# Reading a nanobody interface with an ASCH domain protein

The target is an ASCH domain-containing protein from Thermoprotei, possibly one domain of a longer chain.

Target sequence: MAIYILSIKPYFAKQIYRGVKKYELRRKVGEIKPYSILIIYESKPVKAITGIVEVGEVKVLSSKTVEALILSGKLEGCKAEDIEYVKGERDVLILEIMKKKCLKKPITR

The site lies mostly on β-strands, with neighbouring loops and part of a helix, and mixes charged side chains with aromatic and aliphatic ones. The binder is a 118-residue nanobody, numbered sequentially rather than by an antibody scheme.

Starting binder: QVQLVETGGGLVQPGGSLKLSCAASGSTFSIYSMGWYRQAPGKQRELVATMSSEGYSISEDSVKGRFTISRDNAKNTVYLQMNSLKPEDTAVYYCNARLDFINPEHYWGQGTQVTVSS

Structure prediction before any mutation:
Amino acid sequence: MAIYILSIKPYFAKQIYRGVKKYELRRKVGEIKPYSILIIYESKPVKAITGIVEVGEVKVLSSKTVEALILSGKLEGCKAEDIEYVKGERDVLILEIMKKKCLKKPITR
Amino acid sequence: QVQLVETGGGLVQPGGSLKLSCAASGSTFSIYSMGWYRQAPGKQRELVATMSSEGYSISEDSVKGRFTISRDNAKNTVYLQMNSLKPEDTAVYYCNARLDFINPEHYWGQGTQVTVSS
């Protein structure tokens, strides 16, 4: 079981913790294995570890394909903000969110 | 396409055990992610446990340590071993299969009733 620390903008993290976002999108910078644990660090202005996500399946697709999937409603909880985030990327990681837990108290550095 | 039939539900006392079975037919079972969901009266259907085609599993926190999902690809069957049952576990339990996680086609069984009461 792999564990990763991911920096996510507070807007997207909020959608994850509310259960609205069923998929998280990443610009491909490395590998995230299926069925791994993500420790969520929220970027500015939060600057803290705020929660944990358990990943299910993982897929790599182009930003054009991802945009089409979002616009057709096939990536539940992903919206125009997600499209803008991945715009122009050759490879986009699509992470299935299976479980999420928001910490009662964020962990600051 | 896949068809799913659940068995093994029933009435048990608190602290008891049940083993649910879900037999699959109509397609290659080994490539599906299999899962168990439940729906209590007046509540939404919720995930209990899921197992990937490769054998990775995720369970809902309230059942961790008490319920174990397993699969036997040779028998095209997924199981849910339920131990230390509580009245709160009373629900209709549904077997689920899916092949993909993007725009997933979900295949559902008809459900089996589990009732935990003294």

Every structure and outcome here comes from computer prediction, and none from experiment.

Initially, the binder's CDR2 loop rests on target Tyr35, with nearby framework residues pairing with target Glu54 and Lys99. Its CDR3 loop reaches across target Tyr23, Lys59 and Glu96 toward Leu69 and Leu75. Each variant is built from and compared with the reference, the best design so far. Replacements always refer to the binder.

## Ser52→Thr and Asn103→Gly

What happens if CDR2 gains a methyl group and CDR3 loses a side chain? Predicted binding is sharply reduced. In the reference, Ser52 touches target Tyr35 and Asn103 lies against target Lys74. The variant has no reliable pose, so crowding by threonine and loosening by glycine are only possibilities.

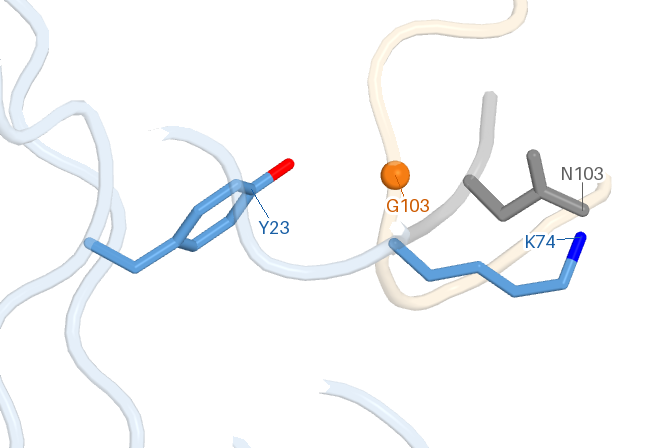
Asn103→Gly near target Tyr23 and Lys74, with the old side chain gray, the new one orange and target residues blue. The close-ups each come from a single predicted structure, whose polar contacts are dashed; the discussion ignores those that don't recur across predictions.

## Arg98→Ser and Phe101→Met

Can CDR3 trade a charge and a ring for serine and methionine? Predicted affinity is far lower, and placement becomes uncertain. Arg98 forms a salt bridge with target Glu96, which serine cannot reproduce. Phe101 covers target Tyr23, Glu57, Val58, Lys59 and Glu96, a surface that flexible methionine may fill poorly.

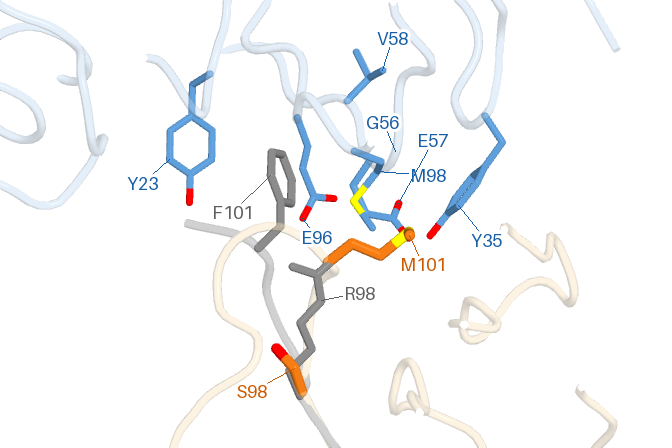
Arg98→Ser and Phe101→Met overlaid on the reference pose, near target Tyr23, Glu57 and Glu96.

## Ile102→Met and Asn103→Asp

How do an unbranched chain and an acid fare in CDR3? The pair is predicted to be severely damaging. Ile102 normally sits against target Leu69, Leu75 and Ile94. Methionine keeps the hydrophobicity and aspartate might complement target Lys74, but no dependable pose emerges to explain the loss.

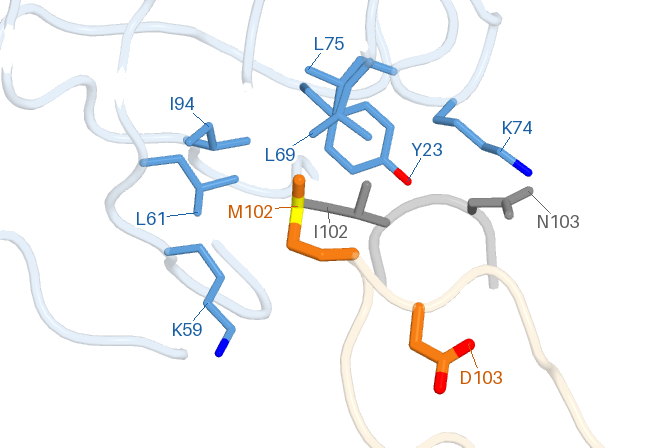
Ile102→Met and Asn103→Asp near target Leu69, Lys74, Leu75 and Ile94.

## Phe101→Leu and Asn103→Ala

Will smaller nonpolar residues do in CDR3? They are predicted to diminish binding greatly, leaving the complex unresolved. Leucine lacks the flat face that Phe101 lays across the target's strands, and alanine offers target Lys74 less surface than asparagine does. Either could matter.

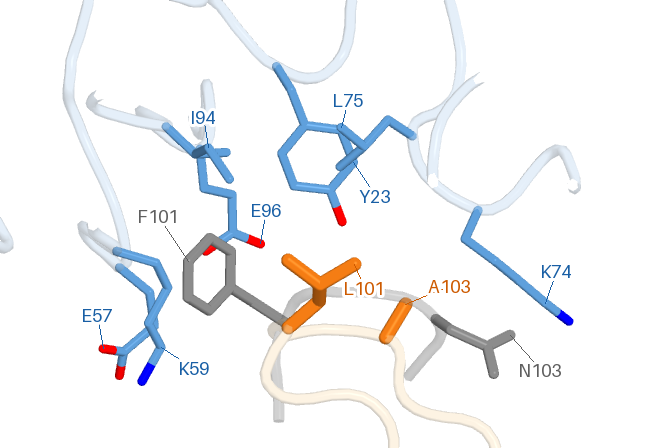
Phe101→Leu and Asn103→Ala near target Tyr23, Lys59 and Lys74.

## Ile58→Val and Ile102→Leu

What about two conservative replacements, one in each loop? Predicted binding falls steeply, with no trustworthy pose. Valine shortens a side chain that touches target Tyr35, Met98 and Lys99, while leucine moves the branch facing the target's hydrophobic patch. Chemical similarity evidently guarantees little.

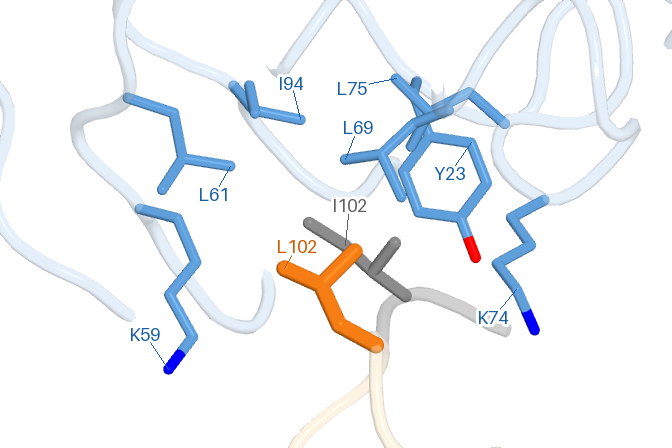
Ile102→Leu near target Leu69, Leu75 and Ile94.

## Tyr56→Leu and Phe101→His

Can leucine and histidine stand in for two large aromatics? Predicted affinity is much lower. Tyr56 loses the ring it sets against target Tyr35, and position 101 receives a smaller, more polar one. With the binder's placement uncertain, the two effects cannot be separated.

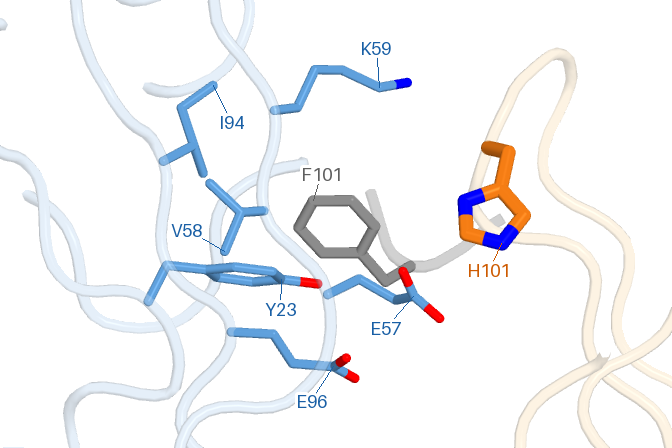
Phe101→His overlaid on the reference pose, near target Tyr23, Val58 and Ile94.

## Ile102→Arg and Asn103→Phe

Does extra bulk suit CDR3? This combination is predicted to be highly damaging and yields no convincing complex. Arginine brings charge to a spot lined by target leucines and flanked by lysines, a plausible mismatch. Phenylalanine also replaces the small amide beside target Lys74.

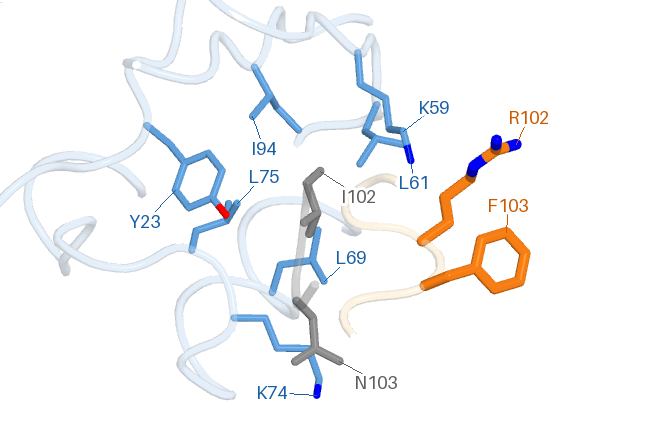
Ile102→Arg and Asn103→Phe overlaid on the reference pose, near target Leu69, Lys74 and Leu75.

## Leu99→Lys and Asn103→Ser

What follows from adding a lysine to CDR3 and shortening its asparagine? Predicted binding is reduced. Binder Leu99 has no lasting contact, and lysine there only grazes target Glu57. Ser103 lets go of target Lys74, Phe101 loses its backbone hydrogen bond to target Tyr23, and Ile102 leaves target Leu75. New hydrogen bonds from Ser33 to target Glu57 and Thr50 to target Tyr35 apparently cannot compensate.

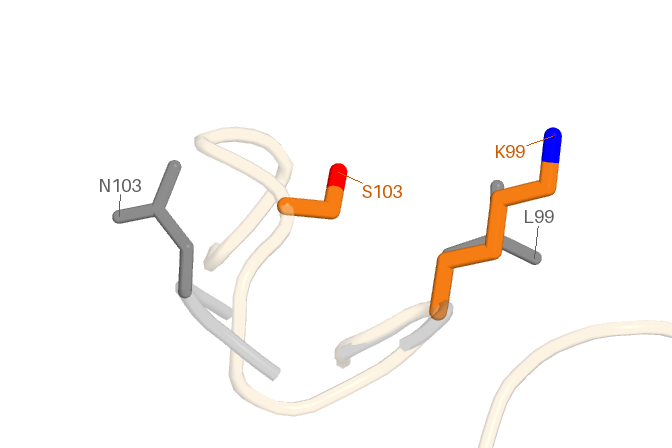
Leu99→Lys and Asn103→Ser with the old binder overlaid on the new pose, and no target residue close enough to draw.

## Ile58→Asn and Asn103→Met

Suppose CDR2 becomes more polar and CDR3 less so? Predicted affinity is lower. Met103 still touches target Lys74, but Asn58 keeps only target Tyr35, giving up Met98 and Lys99. Binder Ser59 and Asp61 lose their bonds to target Lys99, and Lys64 its salt bridge to target Glu54. The Ser33 and Thr50 hydrogen bonds appear again, seemingly without making up the difference.

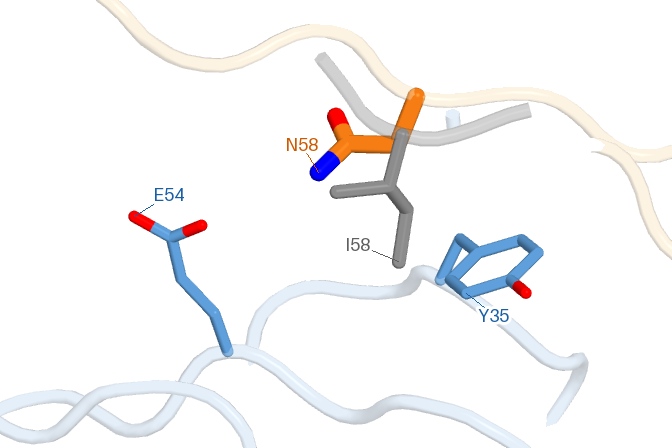
Ile58→Asn near target Tyr35 and Glu54, with the old binder overlaid on the new pose.

## Ile31→Leu and Ile58→Lys

How does a lysine in CDR2 fare alongside leucine in CDR1? Predicted binding is improved, and this variant becomes the reference. Neither residue at 31 makes a steady contact. Lys58 stays on target Tyr35 and forms a salt bridge with target Glu54, despite the like charge of target Lys99 nearby.

The Ser33 and Thr50 hydrogen bonds form, and the Ser59, Asp61 and Lys64 bonds disappear, just as with Asn58. That makes the new salt bridge a likely contributor, though Leu31 may act indirectly.

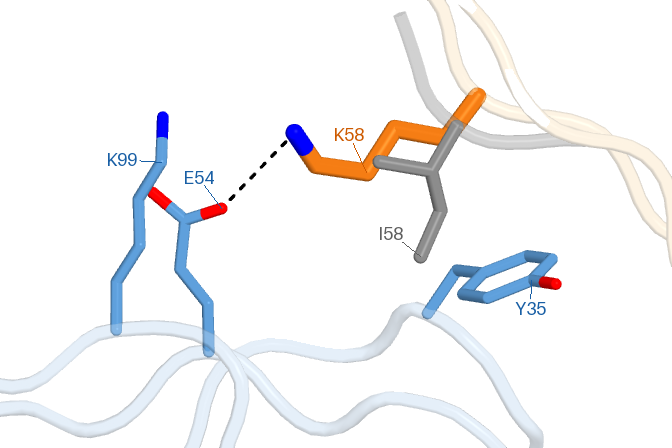
Ile58→Lys near target Tyr35, Glu54 and Lys99, with the old binder overlaid on the new pose.

## Phe101→Leu and Asn103→His

Does the new reference accept leucine and histidine in CDR3? They are predicted to diminish binding sharply. Leu101 retains four target neighbours but loses Ile94, Glu96 and the backbone hydrogen bond to Tyr23. In this reference Asn103 also bonds to target Tyr23 through its backbone, whereas His103 holds neither that residue nor target Lys74. Ile102 slips off target Lys74 and Leu75, suggesting that these loop positions depend on one another.

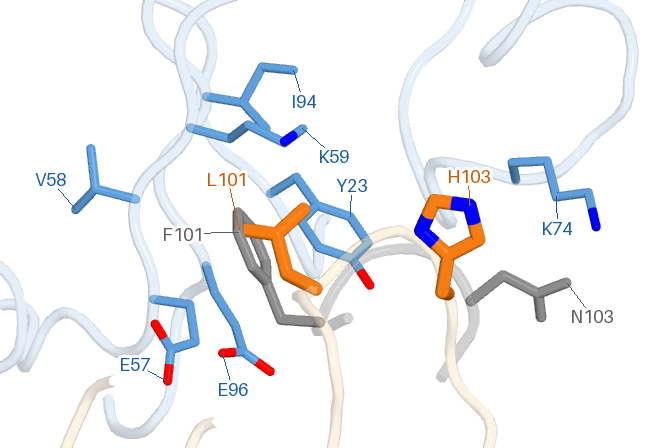
Phe101→Leu and Asn103→His near target Tyr23, Lys74, Ile94 and Glu96.

## Lys58→Arg and Phe101→Ile

What if the positive charge takes another shape and the ring becomes a branched chain? Predicted affinity is lower. Arg58 reproduces lysine's contacts. Ile101 keeps the backbone bond to target Tyr23, but its packing shrinks to target Glu57 and Lys59. Arg98 also loses a salt bridge that this reference makes to target Glu57. The missing ring is the likelier cause.

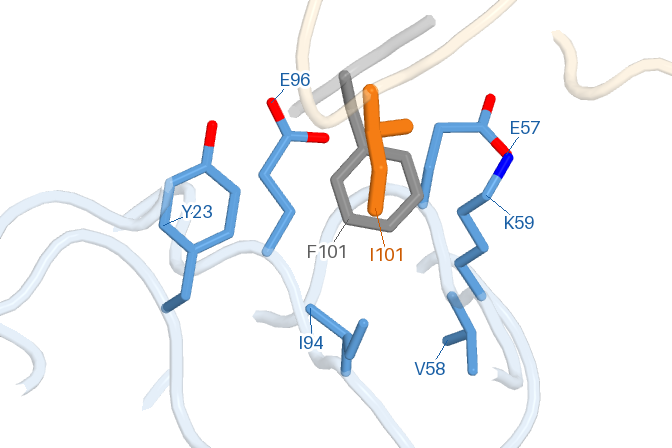
Phe101→Ile near target Tyr23, Glu57 and Lys59.

## Ser52→Leu and Arg98→Asn

Can CDR2 take a leucine while CDR3 gives up its arginine? Predicted binding is greatly reduced, and no pose is credible. Ser52 only brushes target Tyr35 and Glu57, and leucine would put nonpolar bulk beside that acid. Neutral Asn98 cannot replace arginine's salt bridges to target Glu57 and Glu96.

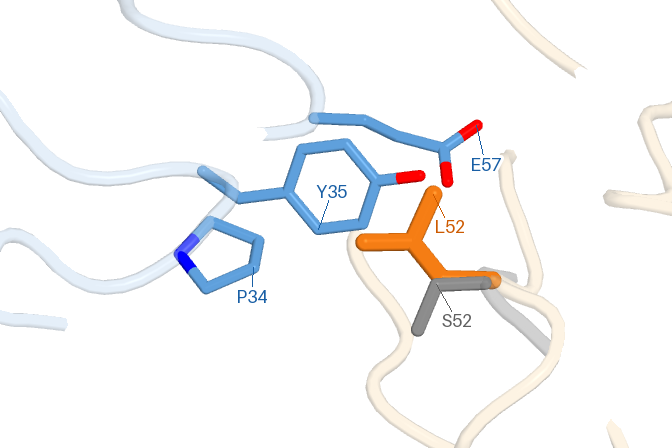
Ser52→Leu overlaid on the reference pose, near target Pro34, Tyr35 and Glu57.

## Tyr56→Ile and Arg98→Leu

Would aliphatic side chains serve in both places? The pair is predicted to be very damaging, with no settled placement. Tyr56 lies on target Pro34 and Tyr35, ring-shaped partners that suit an aromatic face. Leu98 offers no charge to the target's two glutamates. Both losses plausibly count.

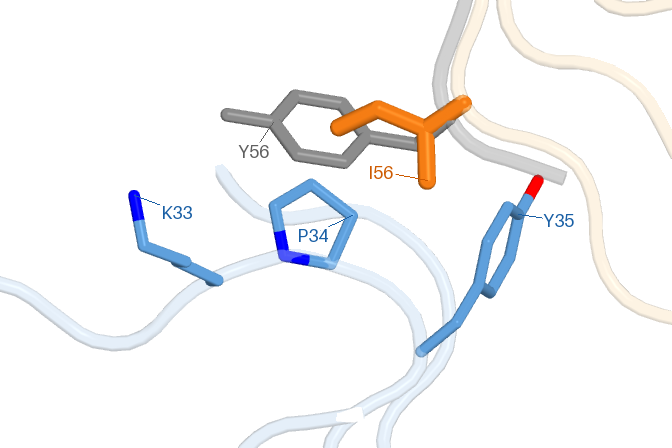
Tyr56→Ile overlaid on the reference pose, near target Lys33, Pro34 and Tyr35.

## Ser52→Ala and Pro104→Met

What comes of removing a CDR2 hydroxyl and a CDR3 proline? Predicted affinity is far lower, and the pose is doubtful. Ser52 hardly contacts the target, and Pro104 only skims target Tyr23, so contacts explain little. Proline may help by restraining the loop's backbone.

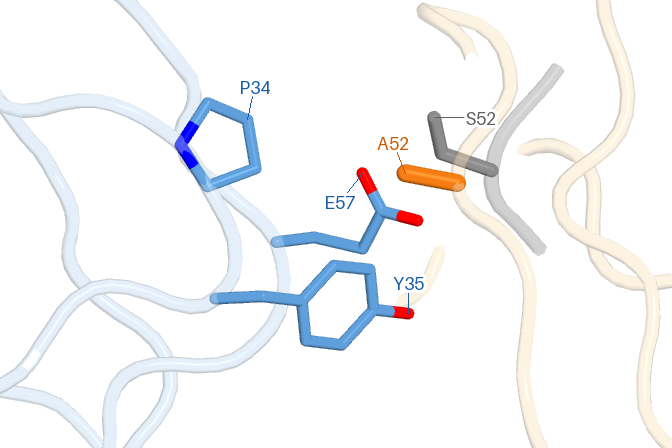
Ser52→Ala near target Pro34, Tyr35 and Glu57.

## Asp100→Gln and Asn103→Tyr

How does CDR3 respond to a neutral amide and another ring? Predicted binding drops markedly. Gln100 scarcely reaches target Lys59, aspartate's salt-bridge partner, and Tyr103 abandons target Tyr23 and Lys74. Arg98 loses target Glu57, and Ile102 loses target Lys74 and Leu75. A new backbone bond from Ser52 to target Tyr35 seems small compensation.

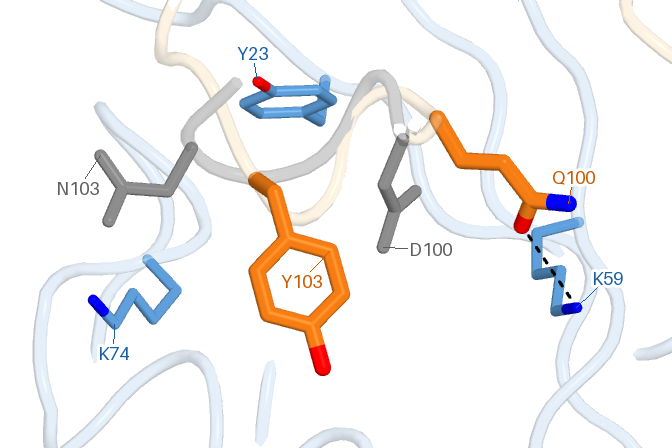
Asp100→Gln and Asn103→Tyr near target Tyr23, Lys59 and Lys74.

## Ser52→Asn and Lys58→Tyr

What do an amide and a phenol bring to CDR2? Together they are predicted to boost binding, and the variant becomes the reference. Asn52 settles against target Tyr35 and Glu57, which serine merely grazes. Tyr58 gives up the salt bridge but lies on target Tyr35 and Met98 and hydrogen-bonds to target Glu54 and Lys99. A hydroxyl can donate and accept, so it may suit this pair of opposite charges better than lysine does. Ile102 gains target Lys59, while Thr50 loses its hydrogen bond to target Tyr35. Neither replacement can be credited alone.

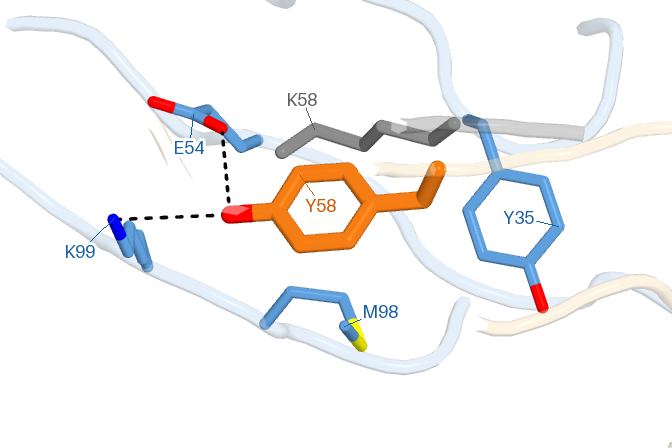
Lys58→Tyr near target Tyr35, Glu54, Met98 and Lys99.

## Tyr58→Phe and Asp100→Tyr

Suppose position 58 sheds its hydroxyl and position 100 becomes aromatic? Predicted binding is reduced. Phe58 still covers target Tyr35 and Met98 but loses both hydrogen bonds. Tyr100 rests on target Lys59 without a salt bridge, and Ile102 loses that lysine. Packing alone appears not to replace the polar interactions.

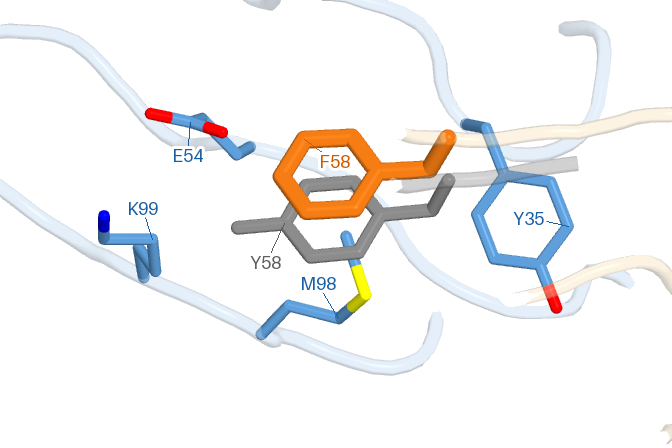
Tyr58→Phe near target Tyr35, Glu54, Met98 and Lys99.

## What the predictions favor

The best design carries Ile31→Leu, Ser52→Asn and Ile58→Tyr. Its predicted binding is far better than at the start, though the modelled interface is only moderately certain.

Final binder: QVQLVETGGGLVQPGGSLKLSCAASGSTFSLYSMGWYRQAPGKQRELVATMNSEGYSYSEDSVKGRFTISRDNAKNTVYLQMNSLKPEDTAVYYCNARLDFINPEHYWGQGTQVTVSS

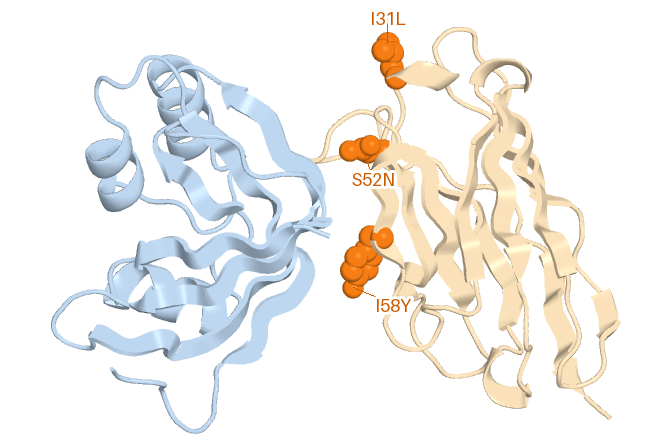
The final complex, with the target pale blue, the binder pale orange and side chains that differ from the start as orange spheres.

Because replacements come in pairs, preferences at single positions remain inferences. In CDR2, the predictions favor surrounding target Tyr35 with an amide at 52, an aromatic at 56 and tyrosine at 58, whose hydroxyl reaches target Glu54 and Lys99. Binder Ser33 and Glu60 add polar links to target Glu57 and Lys99, respectively.

In CDR3, they favor the original arrangement: positive Arg98 facing target Glu96, negative Asp100 facing target Lys59, the broad Phe101 ring across the strands, and branched Ile102 against target Leu69 and Leu75. Asn103 sits by target Tyr23 and Lys74, and Pro104 may steady the loop. The changes to avoid are neutralizing those charges, replacing the rings, swapping out Asn103 and removing the hydroxyl at 58.